# Designing a minibinder for a streptococcal PemK/MazF toxin

A phenylalanine near the end of the target's chain, flanked by other nonpolar residues, offers a greasy surface on which a binder's helices can rest. The target is a type II toxin-antitoxin system toxin of the PemK/MazF family, from Streptococcus, and the binder is a 66-residue, three-helix protein. Every structure and every verdict on binding here comes from computation, and none from measurement.

Target sequence: MKISFEKGKLGKLSQGDLVWLDPNPVQGHEQGNYRPYVVISREETNRSNVVTLLPLTKTERKLPFRYPVEFSKYRGWVVIDQPRAFDLRDRFYQFDDEEFLSKAELGDILGRFKAIFF

Starting binder: ERFFRSASRRFFIRFFAQLVRLYERSGRASPRIREAIRELRRKLRRIRNGRGSLRELFEAYFELIQ

Predicted structure:
Amino acid sequence: MKISFEKGKLGKLSQGDLVWLDPNPVQGHEQGNYRPYVVISREETNRSNVVTLLPLTKTERKLPFRYPVEFSKYRGWVVIDQPRAFDLRDRFYQFDDEEFLSKAELGDILGRFKAIFF
Amino acid sequence: ERFFRSASRRFFIRFFAQLVRLYERSGRASPRIREAIRELRRKLRRIRNGRGSLRELFEAYFELIQ
């Protein structure tokens, strides 16, 4: 497992990657309340350091737009209808380049994301 | 469904406003992304004036992240 704590660095993040970051970081602190997300923006947009993420939760809810996922070190649900946008220069984050959604999972999630307003 | 859509509307307006703000401050967006963000900003402004649809804004954004 490779874990990177980065601030201000251009992300190596691709669609479907599992990333951990603190949505409300304290300036200058590496430590924080890291929470899991999946990346849904593609690499071209990620090179701007601005990423779009969908939160993950361990709380089971019978709600629309919840998609079950199982990574090697995390099991839960993607919250498809609550996207977040962050500038990765504003915070530390960690990721393992071996923890990512399958193409099928990514396609399903993106399709449901598109369907929010259709 | 109406109540859920109203809460989602405010959430997504805030999400897109934040998204536009982040990209405008980035300084690293490609010309294609900058143009797409200008278009999102125009659509967001129309929605705030009661003249646009959140669906159109979402469609434009989905093309950006693909």

Each round makes swaps in the binder and compares the result with the baseline, the best design so far. Because the swaps come in pairs, an outcome belongs to both.

## Round 1: R55M and E59D

In the binder's third helix, Arg55 lies against the target's Phe117 and Phe118, and Glu59 against Phe118. What is the expected binding outcome of R55M with E59D?

Prediction: Probably unchanged binding, so the baseline stays. Met55 keeps only Phe118, and the shorter Asp59 makes no steady contact. The lost contacts seem to contribute little.

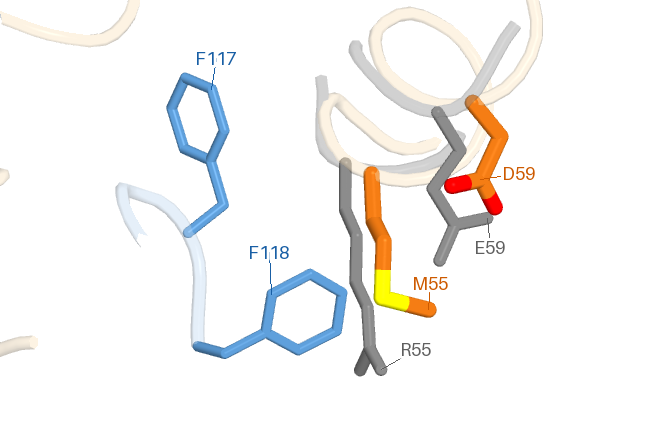
R55M and E59D beside the target's Phe117 and Phe118, with old side chains in gray, new ones in orange and target residues in blue. These views use one predicted model apiece and draw its polar contacts as dashes; only those that persist from model to model count as bonds in the text.

## Round 2: F11Y and F12Y

In the first helix, Phe11 touches the target's Gln82 and Pro83, while Phe12 touches Pro83, Ile116 and Phe117. Would F11Y with F12Y be expected to raise or lower binding?

Prediction: Neither; binding likely stays level, and the baseline stands. Tyr11 hydrogen-bonds to the target backbone at Gln82 and Pro83. Tyr12 does so at Asp81 while keeping the old packing. These bonds may merely repay the cost of taking the hydroxyls out of water.

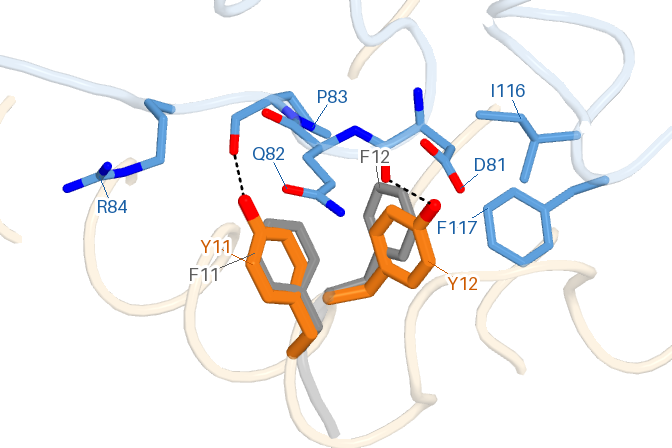
F11Y and F12Y near the target's Asp81, Gln82, Pro83, Ile116 and Phe117.

## Round 3: F15V and A29G

The binder's Phe15 sits against the target's Thr52, Pro83, Arg84 and Ala85, and Ala29, in a loop, grazes Ser48. Does F15V with A29G strengthen predicted binding?

Prediction: No, modelled binding gets much weaker, and the pair is dropped. Val15 only brushes Pro83, and Gly29 has no lasting contact. Valine probably leaves the ring's space unfilled, though glycine may also loosen the loop.

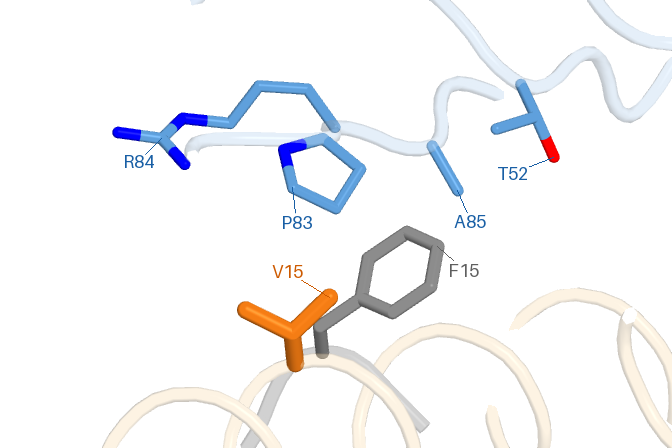
F15V with the target's Thr52, Pro83, Arg84 and Ala85.

## Round 4: R55Y and F58Y

The binder's Arg55 meets the target's Phe117 and Phe118, and Phe58 meets Phe113, Lys114 and Phe117. What outcome is expected from R55Y with F58Y?

Prediction: Probably diminished binding, so the baseline is kept. Tyr55 loses Phe117, Tyr58 loses Lys114, and the binder's Glu59 slips off Phe118. Since round 1 tolerated similar losses at 55 and 59, a hydroxyl at the largely nonpolar site of 58 is a plausible cause.

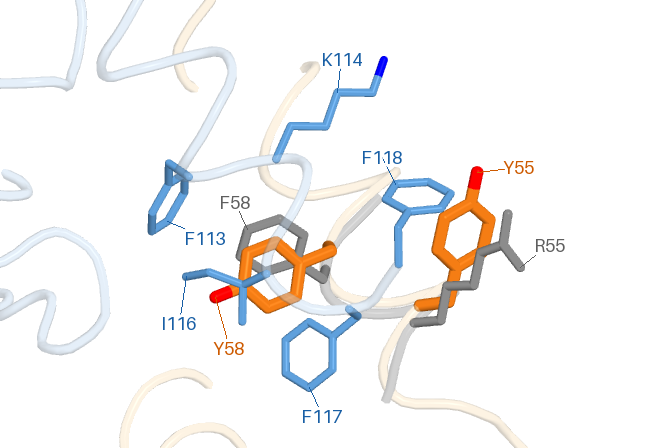
R55Y and F58Y near the target's Phe113, Lys114, Phe117 and Phe118.

## Round 5: Y23H and I33V

The binder's Tyr23 rests on the target's Ser48 and Val50, and Ile33, in the second helix, on Glu44 and Thr45. Would Y23H with I33V be expected to raise or lower binding?

Prediction: Raise it, most likely, and this design becomes the baseline. His23 keeps only Val50 and Val33 only Glu44. Elsewhere, the binder's Phe4 gains the target's Ile116 and Ser30 settles against Glu44, while Ser26 loses a hydrogen bond to Arg89. Smaller side chains may let the binder seat more comfortably.

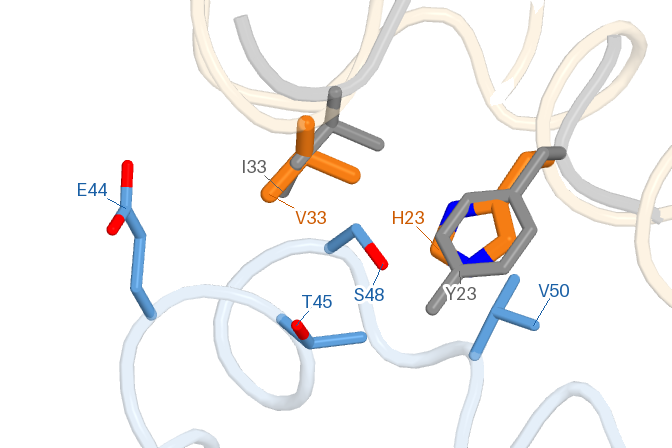
Y23H and I33V with the target's Glu44, Thr45, Ser48 and Val50.

## Round 6: L19Y and Y61H

The binder's Leu19 touches the target's Ala85. Tyr61 lies against Thr52 and Phe113 and hydrogen-bonds to Thr52. Does L19Y with Y61H strengthen predicted binding?

Prediction: No, computed binding stays about the same, and neither swap is kept. Tyr19 adds the target's Val50, and His61 preserves the tyrosine's contacts. The binder's Ser30 and Val33 leave Glu44 while backbone hydrogen bonds form elsewhere, so gains and losses may cancel.

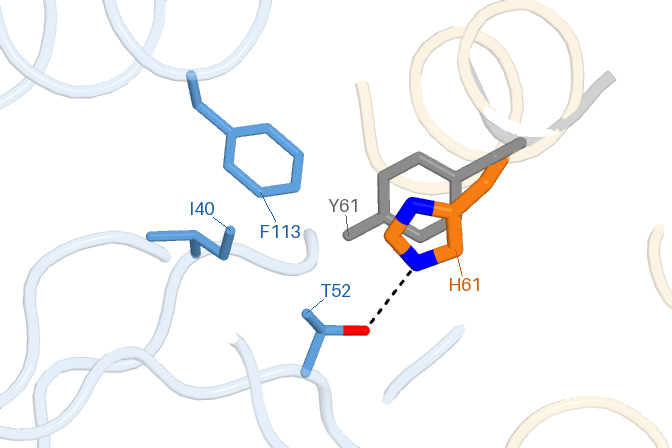
Y61H beside the target's Ile40, Thr52 and Phe113.

## Round 7: F11R and F12Y

The binder's Phe11 covers the target's Gln82 and Pro83, and Phe12 now spans Asp81, Pro83, Ile116 and Phe117. What is the expected binding outcome of F11R with F12Y?

Prediction: Probably diminished binding; the baseline holds. Arg11 forms a salt bridge and a hydrogen bond with Asp81 but gives up Pro83. Tyr12 keeps its packing and bonds to the Asp81 backbone. Tyr12 was tolerated in round 2, so suspicion falls on arginine, whose charge pairing may not replace a ring's packing.

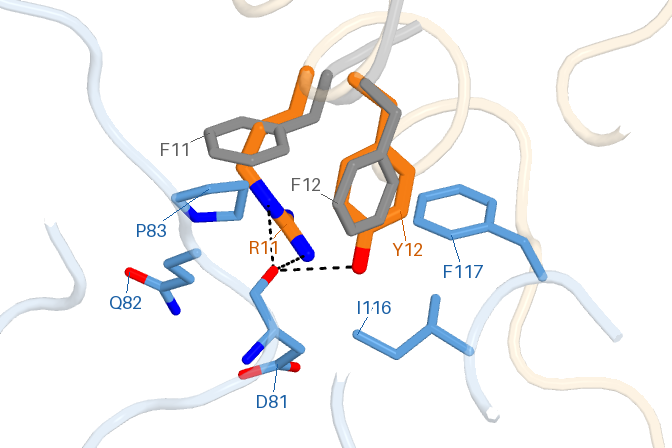
F11R and F12Y near the target's Asp81, Gln82, Pro83, Ile116 and Phe117.

## Round 8: F15M and V33I

The binder's Phe15 contacts the target's Thr52 and Pro83 through Ala85, and Val33 contacts Glu44. Would F15M with V33I be expected to raise or lower binding?

Prediction: Lower it, most likely, so both are discarded. Met15 reaches only Pro83, while the restored Ile33 regains Thr45. A flexible chain seems a poor substitute for the broad ring at 15, although undoing part of round 5 could also matter.

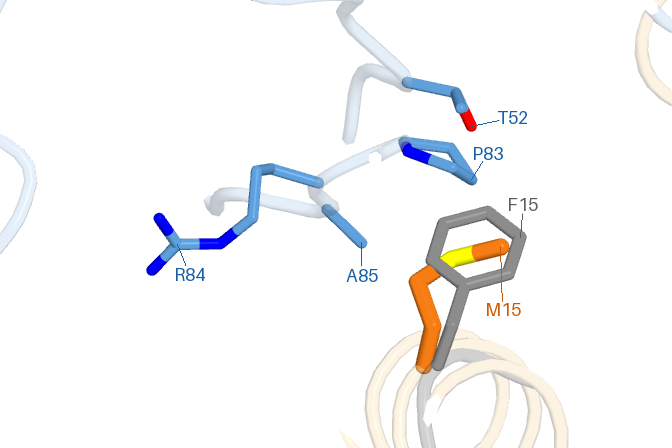
F15M with the target's Thr52, Pro83, Arg84 and Ala85.

## Round 9: F12S and R28T

The binder's Phe12 bridges the target's Asp81, Pro83, Ile116 and Phe117. Arg28, in a loop, touches Ser48 and sits near the similarly charged Arg89. Does F12S with R28T strengthen predicted binding?

Prediction: No, modelled binding falls sharply, and the baseline remains. Ser12 retains only Phe117, and the binder's Phe4 loses Ile116. Thr28 removes the charge repulsion and hydrogen-bonds to the Ser48 backbone, but the lost nonpolar packing probably outweighs that.

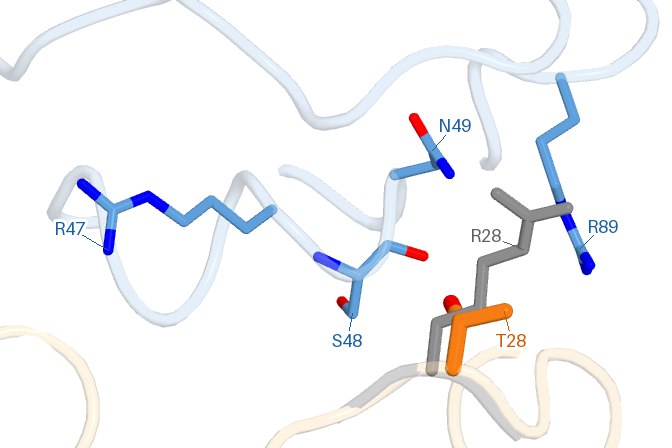
R28T near the target's Arg47, Ser48, Asn49 and Arg89.

## Round 10: F12M and L22E

The binder's Phe12 lies across the target's Asp81, Pro83, Ile116 and Phe117, and Leu22 nestles against Val50, Ala85 and Phe86. What outcome is expected from F12M with L22E?

Prediction: Probably greatly diminished binding, so the pair is set aside. Met12 keeps the same partners. Glu22 holds only Val50 and brings a negative charge close to the target's Asp87. Placing an acid on a nonpolar patch beside another acid is the likelier cause.

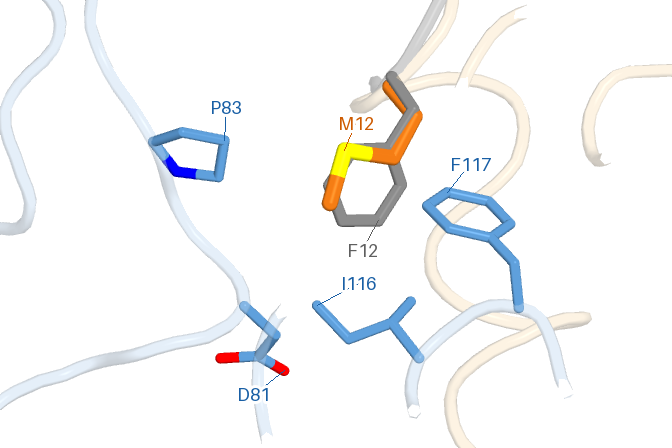
F12M with the target's Asp81, Pro83, Ile116 and Phe117.

## Round 11: E59P and E63I

The binder's Glu59 now just skims the target's Phe118, and Glu63 skims Arg42 and Thr45. Would E59P with E63I be expected to raise or lower binding?

Prediction: Neither; binding likely stays level, and the baseline is unchanged. Pro59 has no steady partner, and the backbone of Ile63 hydrogen-bonds to the target's Arg42. Both positions appear peripheral, though proline in a helix generally puts folding at risk.

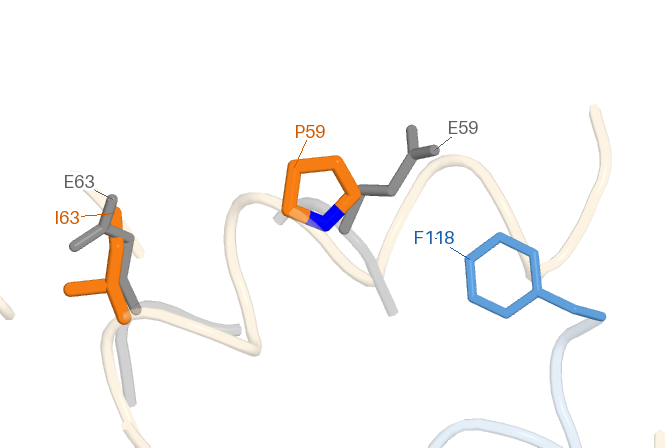
E59P and E63I, shown with the target's Phe118.

## Round 12: R32Y and F58I

The binder's Arg32 forms a salt bridge with the target's Glu44, close to the positive Arg42. Phe58 touches Phe113, Lys114, Phe117 and Phe118. Does R32Y with F58I strengthen predicted binding?

Prediction: No, computed binding gets weaker, and the baseline stays. Tyr32 leans on Arg42 but cannot form the salt bridge. The branched Ile58 keeps only Phe113 and Phe117, and the binder's Ile65 loses Ile40 and Phe113. Either swap could be responsible.

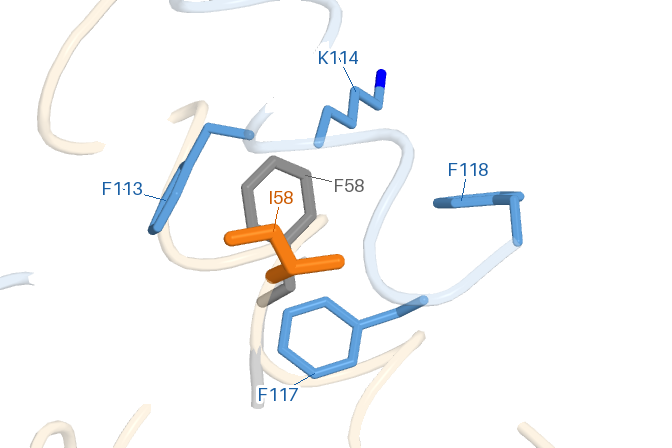
F58I against the target's Phe113, Lys114, Phe117 and Phe118.

## Round 13: F11R and H23Y

The binder's Phe11 rests on the target's Gln82 and Pro83, and His23 on Val50. What is the expected binding outcome of F11R with H23Y?

Prediction: Probably much diminished binding; neither swap carries forward. Arg11 again pairs with Asp81 and leaves Pro83, while Tyr23 regains Ser48. The drop exceeds that of round 7, hinting that histidine suits position 23 better than tyrosine, though that round also changed position 12.

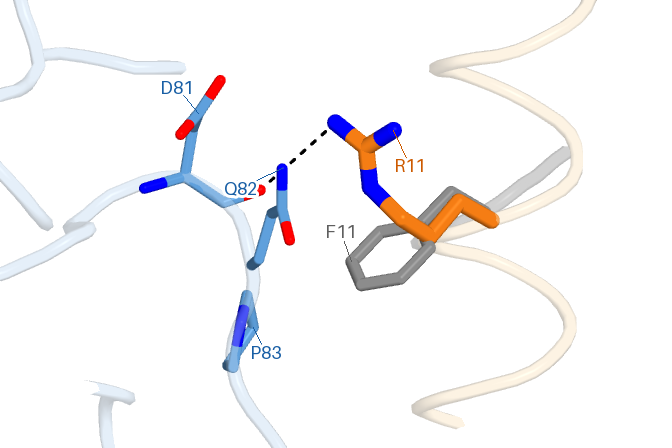
F11R beside the target's Asp81, Gln82 and Pro83.

## Round 14: F16L and R32K

The binder's Phe16 touches the target's Phe117, and Arg32 pairs with Glu44 near Arg42. Would F16L with R32K be expected to raise or lower binding?

Prediction: Lower it, most likely, so the baseline stands. Leu16 makes no stable contact, and Lys32 only grazes Glu44. The binder's Phe58 also loses the target's Phe113 and Lys114. Keeping a positive charge does not preserve the salt bridge here, perhaps because lysine lacks arginine's reach and forked tip.

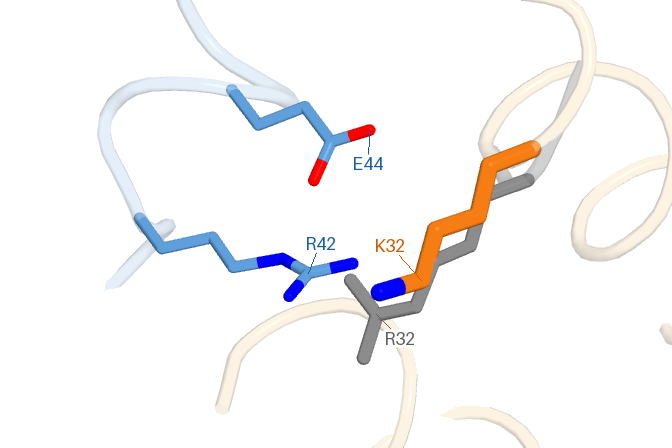
R32K near the target's Arg42 and Glu44.

## Round 15: F58M and I65L

The binder's Phe58 contacts the target's Phe113, Lys114, Phe117 and Phe118. Ile65 touches Ile40, Ser41 and Phe113, and its backbone hydrogen-bonds to Gln15. Does F58M with I65L strengthen predicted binding?

Prediction: Yes, modelled binding strengthens, and this becomes the baseline. Met58 gives up Phe118 but, unlike tyrosine or isoleucine there, keeps Lys114. Leu65 sheds only Ser41, and the binder's Phe62 gains the target's Leu110. Flexible methionine and helix-friendly leucine may let the third helix fit more closely, but their effects cannot be separated.

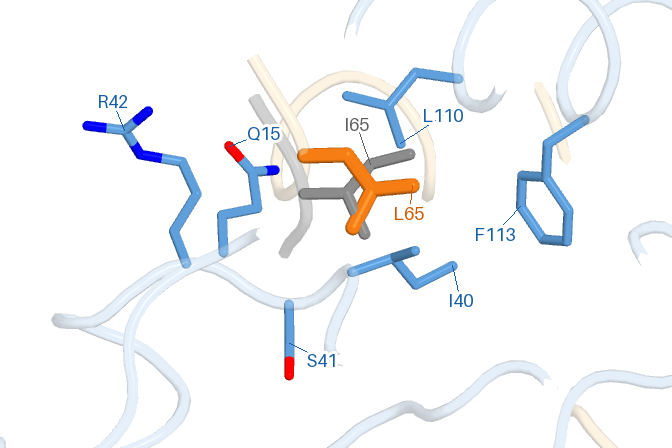
I65L among the target's Gln15, Ile40, Ser41, Arg42, Leu110 and Phe113.

## Round 16: F12Y and Y61F

The binder's Phe12 spans the target's Asp81, Pro83, Ile116 and Phe117. Tyr61 lies against Thr52 and Phe113, with a hydrogen bond to Thr52. What outcome is expected from F12Y with Y61F?

Prediction: Probably unchanged binding, so the baseline is retained. Tyr12 again bonds to the Asp81 backbone, and Phe61 loses its hydrogen bond but keeps its packing. The rings seem to matter more than the hydroxyls. The binder's Met58 also loses Lys114, suggesting that this contact is not decisive alone.

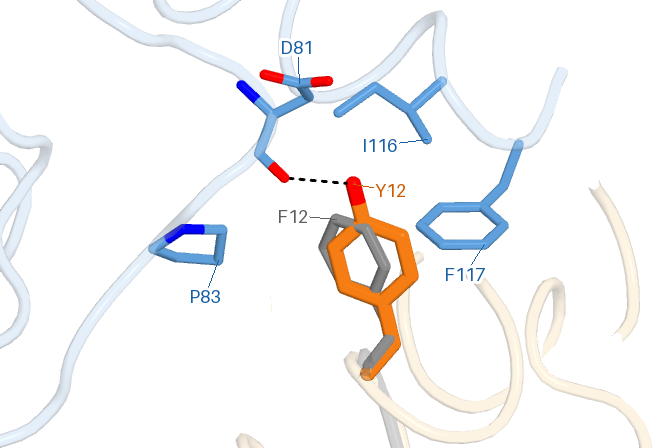
F12Y with the target's Asp81, Pro83, Ile116 and Phe117.

## Round 17: F15S and R55S

The binder's Phe15 sits against the target's Thr52, Pro83, Arg84 and Ala85, and Arg55 against Phe118. Would F15S with R55S be expected to raise or lower binding?

Prediction: Lower it greatly, most likely, and the pair is dropped. Ser15 trades all its packing for a hydrogen bond to the Pro83 backbone, while Ser55 still touches Phe118. As with valine and methionine at 15, the missing ring is the probable cause.

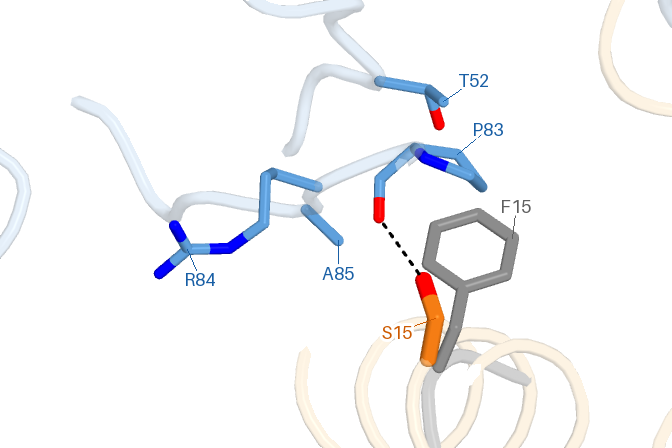
F15S with the target's Thr52, Pro83, Arg84 and Ala85.

## The best design

The best design comes from round 15 and carries Y23H, I33V, F58M and I65L. It is predicted to bind far better than the starting binder, with a confidently modelled interface.

Final binder: ERFFRSASRRFFIRFFAQLVRLHERSGRASPRVREAIRELRRKLRRIRNGRGSLRELMEAYFELLQ

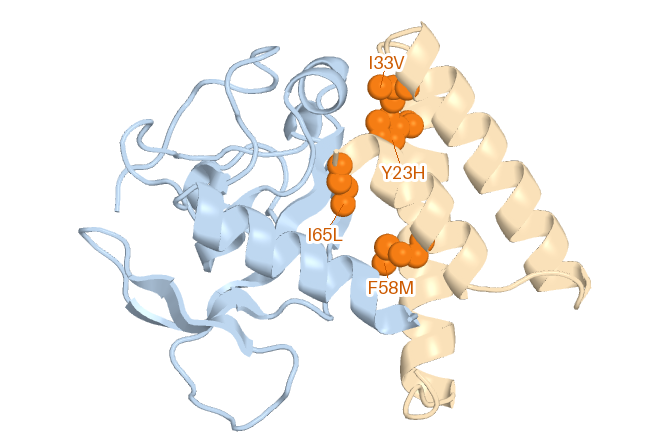
The whole final complex, with the target in pale blue, the binder in pale orange and side chains that differ from the start as orange spheres.

## What this target wants from a binder

The predictions favor broad nonpolar packing from the binder's first helix. Phe15 belongs against the target's Thr52 and Pro83 through Ala85, since every design replacing it fared worse. Binder positions 11 and 12 accept phenylalanine or tyrosine, covering the target's Gln82, Pro83, Ile116 and Phe117. Leucine at 22 suits the patch formed by Val50, Ala85 and Phe86.

In the third helix, the predictions favor Met58 together with Leu65, both meeting the target's Phe113. Position 61 accepts tyrosine, histidine or phenylalanine against Thr52, and positions 59 and 63 appear forgiving. Along the target's Glu44 to Val50 stretch, the favored arrangement is the binder's smaller His23 and Val33, with Arg32 keeping its salt bridge.

The swaps to avoid, each judged only as part of a pair, are small side chains at 12 or 15, arginine at 11, an acid at 22, and tyrosine or isoleucine at 58. In these models, a new hydrogen bond or salt bridge does not make up for a lost aromatic ring at 11 or 15.